Client: The target is a putative antibiotic biosynthesis monooxygenase from bacteria.

Target sequence: MIAVLFEVNVKPAGQARYLALAAGLAPLLNKAPGFIAIERFQSLAHPGKILSLSWWEDEQAVQAWHQHPAHRAAQQEGRDSLFEHYRIVLANITREYSVPGGGK

Starting minibinder: SQEELDNAAFGAAMFMLLMLHGGPSPELVRKVRKVIEREARSPKEKRNFYRILAEFKEFFNRKAAQ

Predicted starting complex, target first:
Amino acid sequence: MIAVLFEVNVKPAGQARYLALAAGLAPLLNKAPGFIAIERFQSLAHPGKILSLSWWEDEQAVQAWHQHPAHRAAQQEGRDSLFEHYRIVLANITREYSVPGGGK
Amino acid sequence: SQEELDNAAFGAAMFMLLMLHGGPSPELVRKVRKVIEREARSPKEKRNFYRILAEFKEFFNRKAAQ
Repeated sequence: MIAVLFEVNVKPAGQARYLALAAGLAPLLNKAPGFIAIERFQSLAHPGKILSLSWWEDEQAVQAWHQHPAHRAAQQEGRDSLFEHYRIVLANITREYSVPGGGK
Repeated sequence: SQEELDNAAFGAAMFMLLMLHGGPSPELVRKVRKVIEREARSPKEKRNFYRILAEFKEFFNRKAAQ
């Protein structure tokens, strides 16, 4: 099982639109082979930072492309606007522990 | 401007989707077009979102060629 962590900084005035558009696109992830789940979190320390945590059956289900040039190419066009910053991490799960949720 | 922020928001969400799919396959692009038609709030925003999709298609195609 693979966890994918996608960090992005979104200017505060754009965050509501980002979350709405990401929600509109989320059903396309549900149709990806091997996709399990996704959830988004906002950083408490850095209000402009949003983490997208997604879960996948294996690395073959996730085909990640190296994205450093996309970040720079967007800035070179005189628009520094696609992202202020992003980071993507692919992690193999070596151990998982949870307790049954008592929530309703 | 708010337009620039909304375009950047679409770009960020689209980039994450394309990264997780391994790029813009013809089938994925067709489905993304349906989302653009549903979510864009004006004809101008729709044109901007289509332009951004085309830019990402070009980016991913260049990376795949490396």

Consultant: All structures and binding outcomes here are computed predictions, not measurements.

Client: The binder's F10, in helix 1, rests against target L21. What does F10W do?

Consultant: Predicted affinity falls. The design has no reliable placement, so I can only infer that tryptophan is too bulky there.

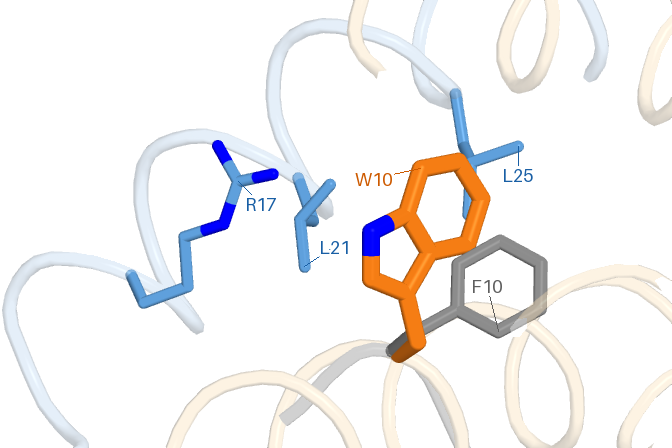
F10W is overlaid on the earlier pose, with the old side chain gray, the new one orange, and target R17, L21 and L25 blue. Dashes in these pictures mark polar contacts in a single prediction; the description keeps to bonds found in a majority of the models.

Client: On the same helix, D6 touches target R17, and A9 touches target R17 and Y18. What about D6E with A9E?

Consultant: The pair is predicted to weaken binding, and its pose is uncertain. Glutamate may not fit alanine's space, but either swap could be responsible.

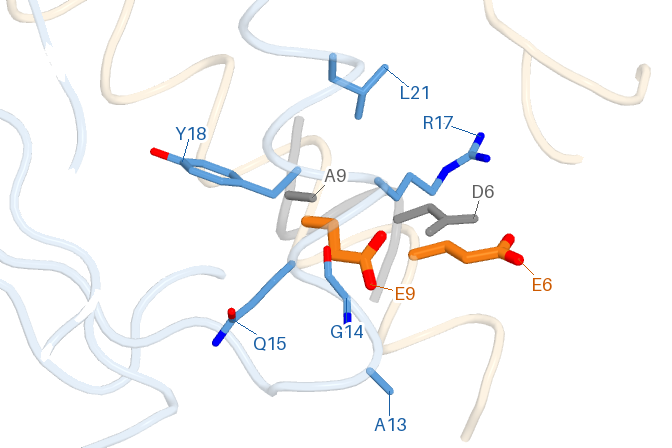
D6E and A9E appear with target G14, R17 and Y18.

Client: Further along, F15 meets target F6, F83 and Y86, while M16 meets target F6, I38 and S52. How do F15I and M16V fare?

Consultant: The modelled interaction gets weaker, with no dependable pose. These shorter, beta-branched side chains may reach less far and suit a helix less well.

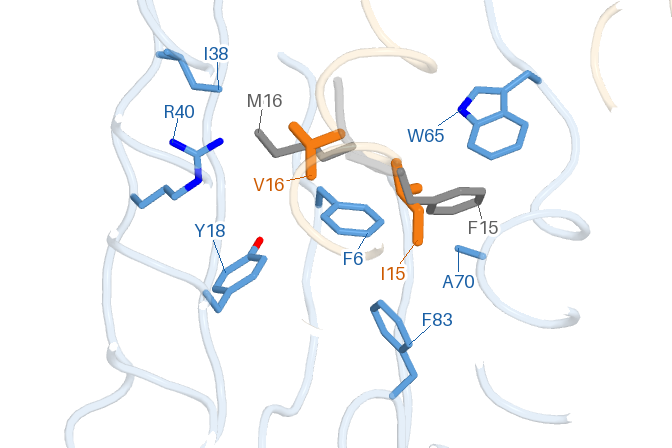
F15I and M16V are shown with target F6, I38 and F83.

Client: Binder A13 contacts target L21 and A22, and the binder's loop residue R41 lies against the like-charged target R17. And A13I with R41D?

Consultant: A predicted loss, so the start remains the working design. No trustworthy pose emerges; crowding by isoleucine might outweigh any relief of charge repulsion.

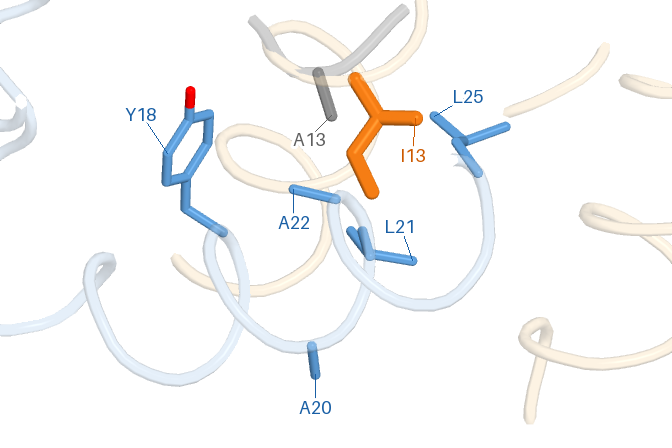
A13I is overlaid on the earlier pose near target Y18, L21 and A22.

Client: M19 in helix 1 touches target W65, and the binder's K31 in helix 2 touches target L28. What of M19W with K31D?

Consultant: Predicted affinity rises, and this becomes the working design. W19 reaches target V62, W65 and I88, while D31 keeps the old contact and forms a salt bridge with the target's own K31. Fuller packing, charge pairing or both may help.

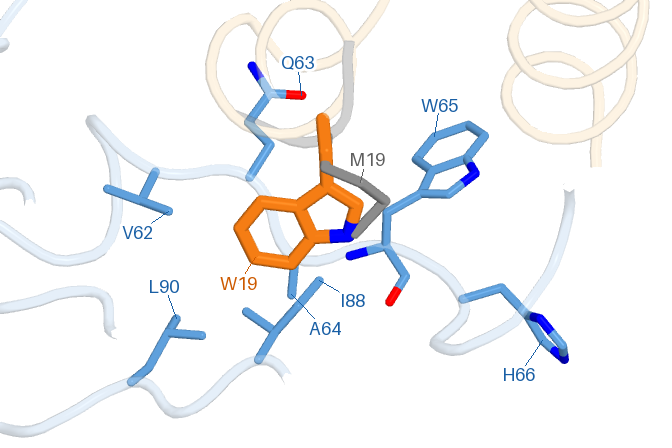
M19W is shown among target V62, W65 and I88.

Client: Binder M16 now meets target F6 and S52, and V35 in helix 2 meets target G24 and L25. What happens with M16W and V35I?

Consultant: A large predicted loss, without a reliable pose. Tryptophan plausibly overfills the space at 16, though V35I may contribute.

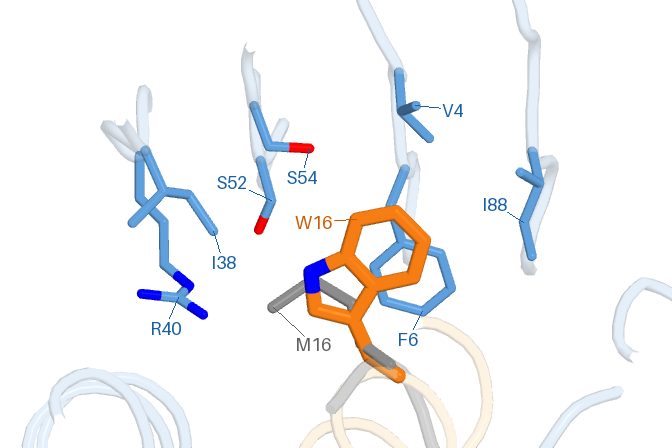
M16W appears with target F6, R40 and S52.

Client: Binder W19 lies against target V62, W65 and I88, and F56 in helix 3 against target L82. How about W19M with F56M?

Consultant: Predicted affinity is about level, and the working design stays. M19 finds target H71 and I88, M56 only grazes target L82, and binder F60 picks up target A70. This cautions against crediting tryptophan alone for the earlier gain.

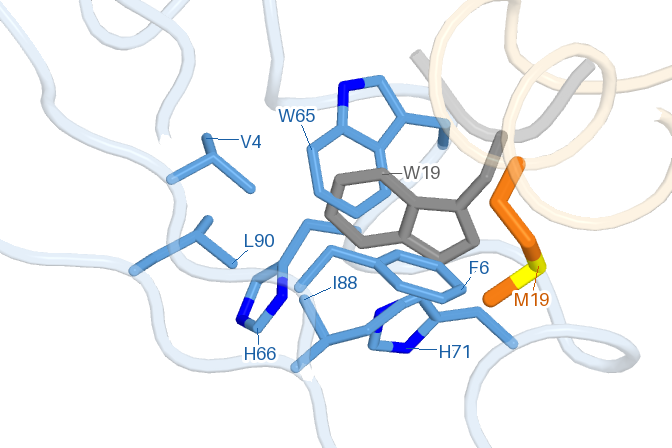
W19M is drawn with target W65, H71 and I88.

Client: What does M16E do alone, where methionine touches target F6 and S52?

Consultant: The modelled interaction holds steady, so the swap is not kept. E16 still touches target F6, hydrogen-bonds to target Y18 and S52, and forms a salt bridge with target R40. Those bonds may just repay the cost of taking a charge out of water.

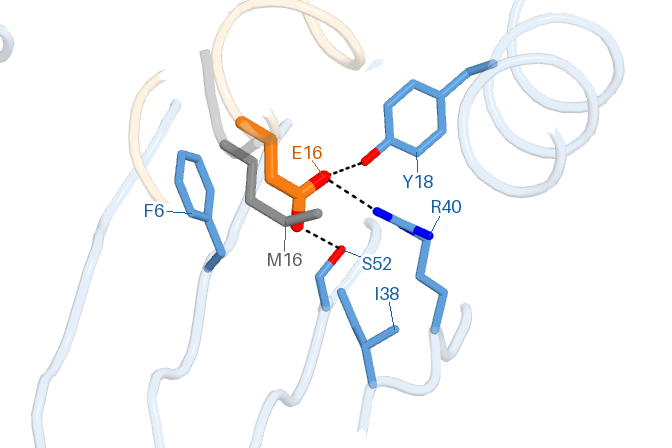
M16E is shown with target F6, Y18, R40 and S52.

Client: H21 in helix 1 hydrogen-bonds to the backbone of target L28 and touches target K31 and A32. And H21M?

Consultant: It is predicted to strengthen binding and joins the working design. M21 nestles against target L28, L29 and A32, suggesting that nonpolar packing is worth more here than the hydrogen bond.

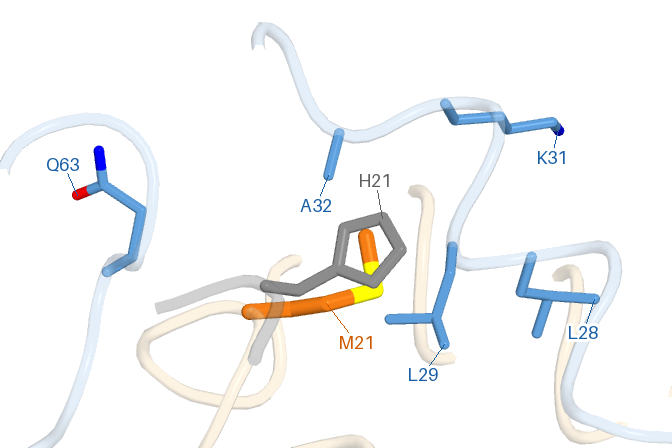
H21M appears beside target L28, L29 and A32.

Client: In helix 3, F49 contacts target L21 and K63 contacts target W65. What follows from F49E with K63W?

Consultant: Predicted affinity falls sharply, and the placement becomes uncertain. A charge beside leucine could be costly, as could tryptophan's bulk; this design cannot separate them.

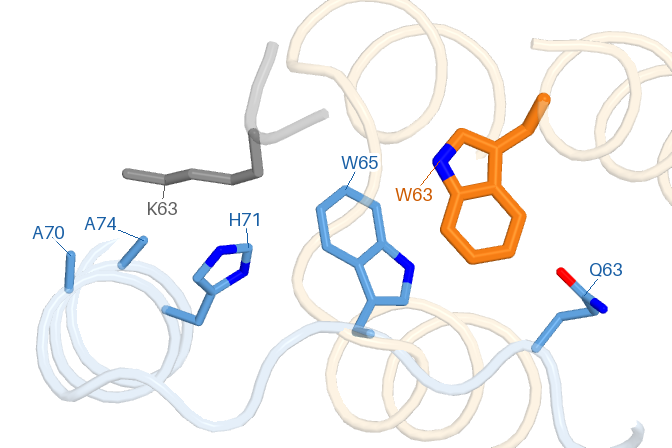
K63W is overlaid on the earlier pose near target W65, A70 and A74.

Client: Binder M16 now touches target F6, and its neighbour L17 touches target L25, L28 and L29. What about M16E with L17F?

Consultant: A predicted gain, and both swaps enter the working design. E16 again bonds to target Y18, S52 and R40, while F17 meets the same leucines, perhaps filling the space better. M16E alone changed little earlier, which points to L17F or the combination.

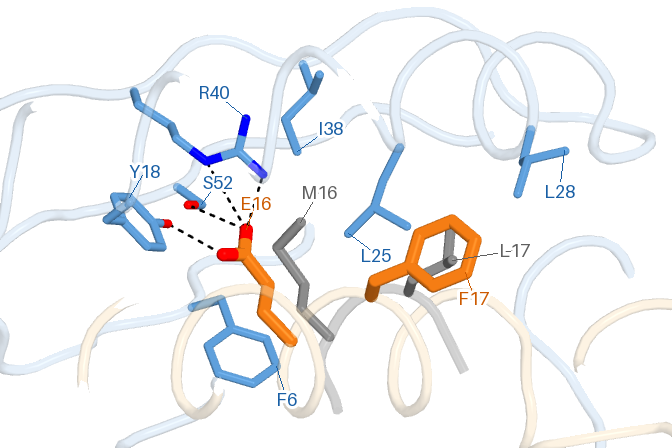
M16E and L17F are drawn with target Y18, L25, L28, R40 and S52.

Client: Binder A9 sits against target R17 and Y18. How does A9Q fare?

Consultant: The modelled interaction gets much weaker. Q9 keeps those neighbours and adds target G14, but binder D6 loses target R17. The longer side chain probably disturbs a close fit.

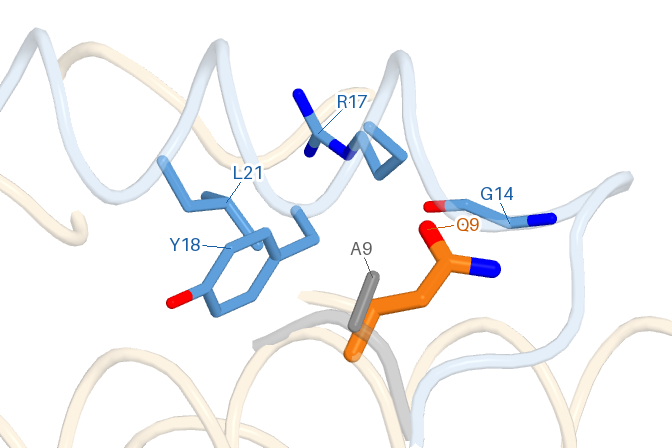
A9Q is shown beside target G14, R17 and Y18.

Client: Binder R41 still lies against target R17. What does R41Y do?

Consultant: Predicted affinity hardly moves, so arginine stays. Y41 touches target R17, which also gains a salt bridge with binder D6 and contact with binder F49. The like-charge pairing apparently costs little.

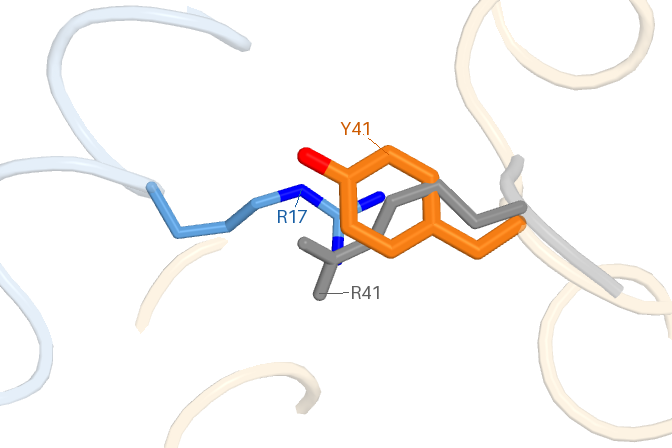
R41Y appears with target R17.

Client: Suppose R41Y comes with W19L, where tryptophan now contacts target F6, W65, H66, I88 and L90?

Consultant: That design is predicted to weaken binding. L19 reaches only target F6 and H71, and Y41 skims target R17 and L21. Since R41Y alone was neutral, W19L is the likely cause; leucine may lack the reach of tryptophan or methionine.

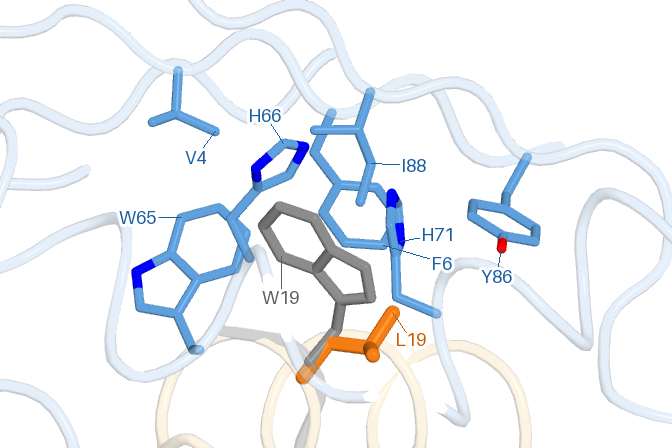
W19L is drawn among target F6, W65, H71 and I88.

Client: M14 in helix 1 touches target L25, and binder D31 touches target L28. And M14Y with D31Y?

Consultant: Predicted affinity falls steeply. Y14 scarcely reaches target L25, although Y31 lies against target L25 and L28 and hydrogen-bonds to the backbone of target G24. Binder L20, F49 and F59 lose contacts, so the added rings may shift the binder.

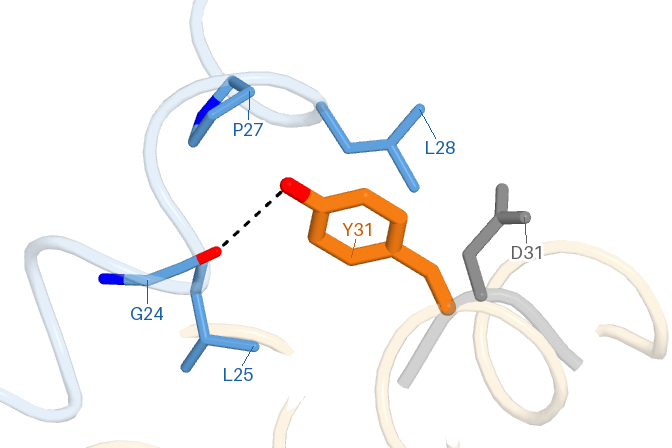
D31Y is shown with target G24, L25 and L28.

Client: Binder A9 meets target R17 and Y18, and F59 in helix 3 meets target F83. What of A9I with F59H?

Consultant: A predicted loss. I9 adds target G14, H59 merely brushes target W65, and binder D6 again loses target R17. The resemblance to A9Q suggests crowding, though F59H may share the blame.

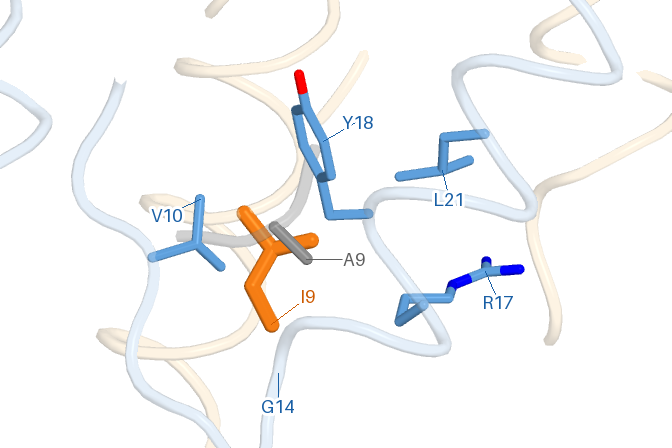
A9I appears beside target G14, R17 and Y18.

Client: Which design ranks highest overall?

Consultant: The working design with M16E, L17F, M19W, H21M and K31D, a large predicted gain over the start with a confidently modelled interface.

Its sequence: SQEELDNAAFGAAMFEFLWLMGGPSPELVRDVRKVIEREARSPKEKRNFYRILAEFKEFFNRKAAQ

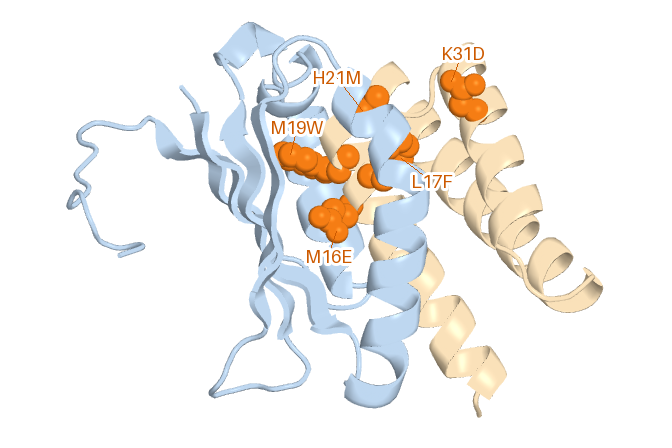
The whole complex shows the target in pale blue and the binder in pale orange, with side chains that differ from the start as orange spheres.

Client: What does this target want from a binder?

Consultant: The predictions favor a largely nonpolar helix 1 carrying the interface, supported by helices 2 and 3. On the binder, they favor small alanine at 9 against target R17 and Y18, phenylalanine at 17 and methionine at 21 against the target's leucine-rich helix, and a long nonpolar side chain at 19 reaching target I88. Position 16 accepts methionine or glutamate, the latter pairing with target Y18, R40 and S52. Aspartate fits at 31, although it, like F17, is only assessed alongside another swap. Position 41 accepts arginine or tyrosine.

They argue against enlarging binder A9, tryptophan at 10 and probably leucine at 19. Less certainly, because the swaps come in pairs, they favor keeping binder A13, F15, F49 and F59, and avoiding valine or tryptophan at 16 and tyrosines at 14 and 31. New contacts alone do not ensure higher predicted affinity.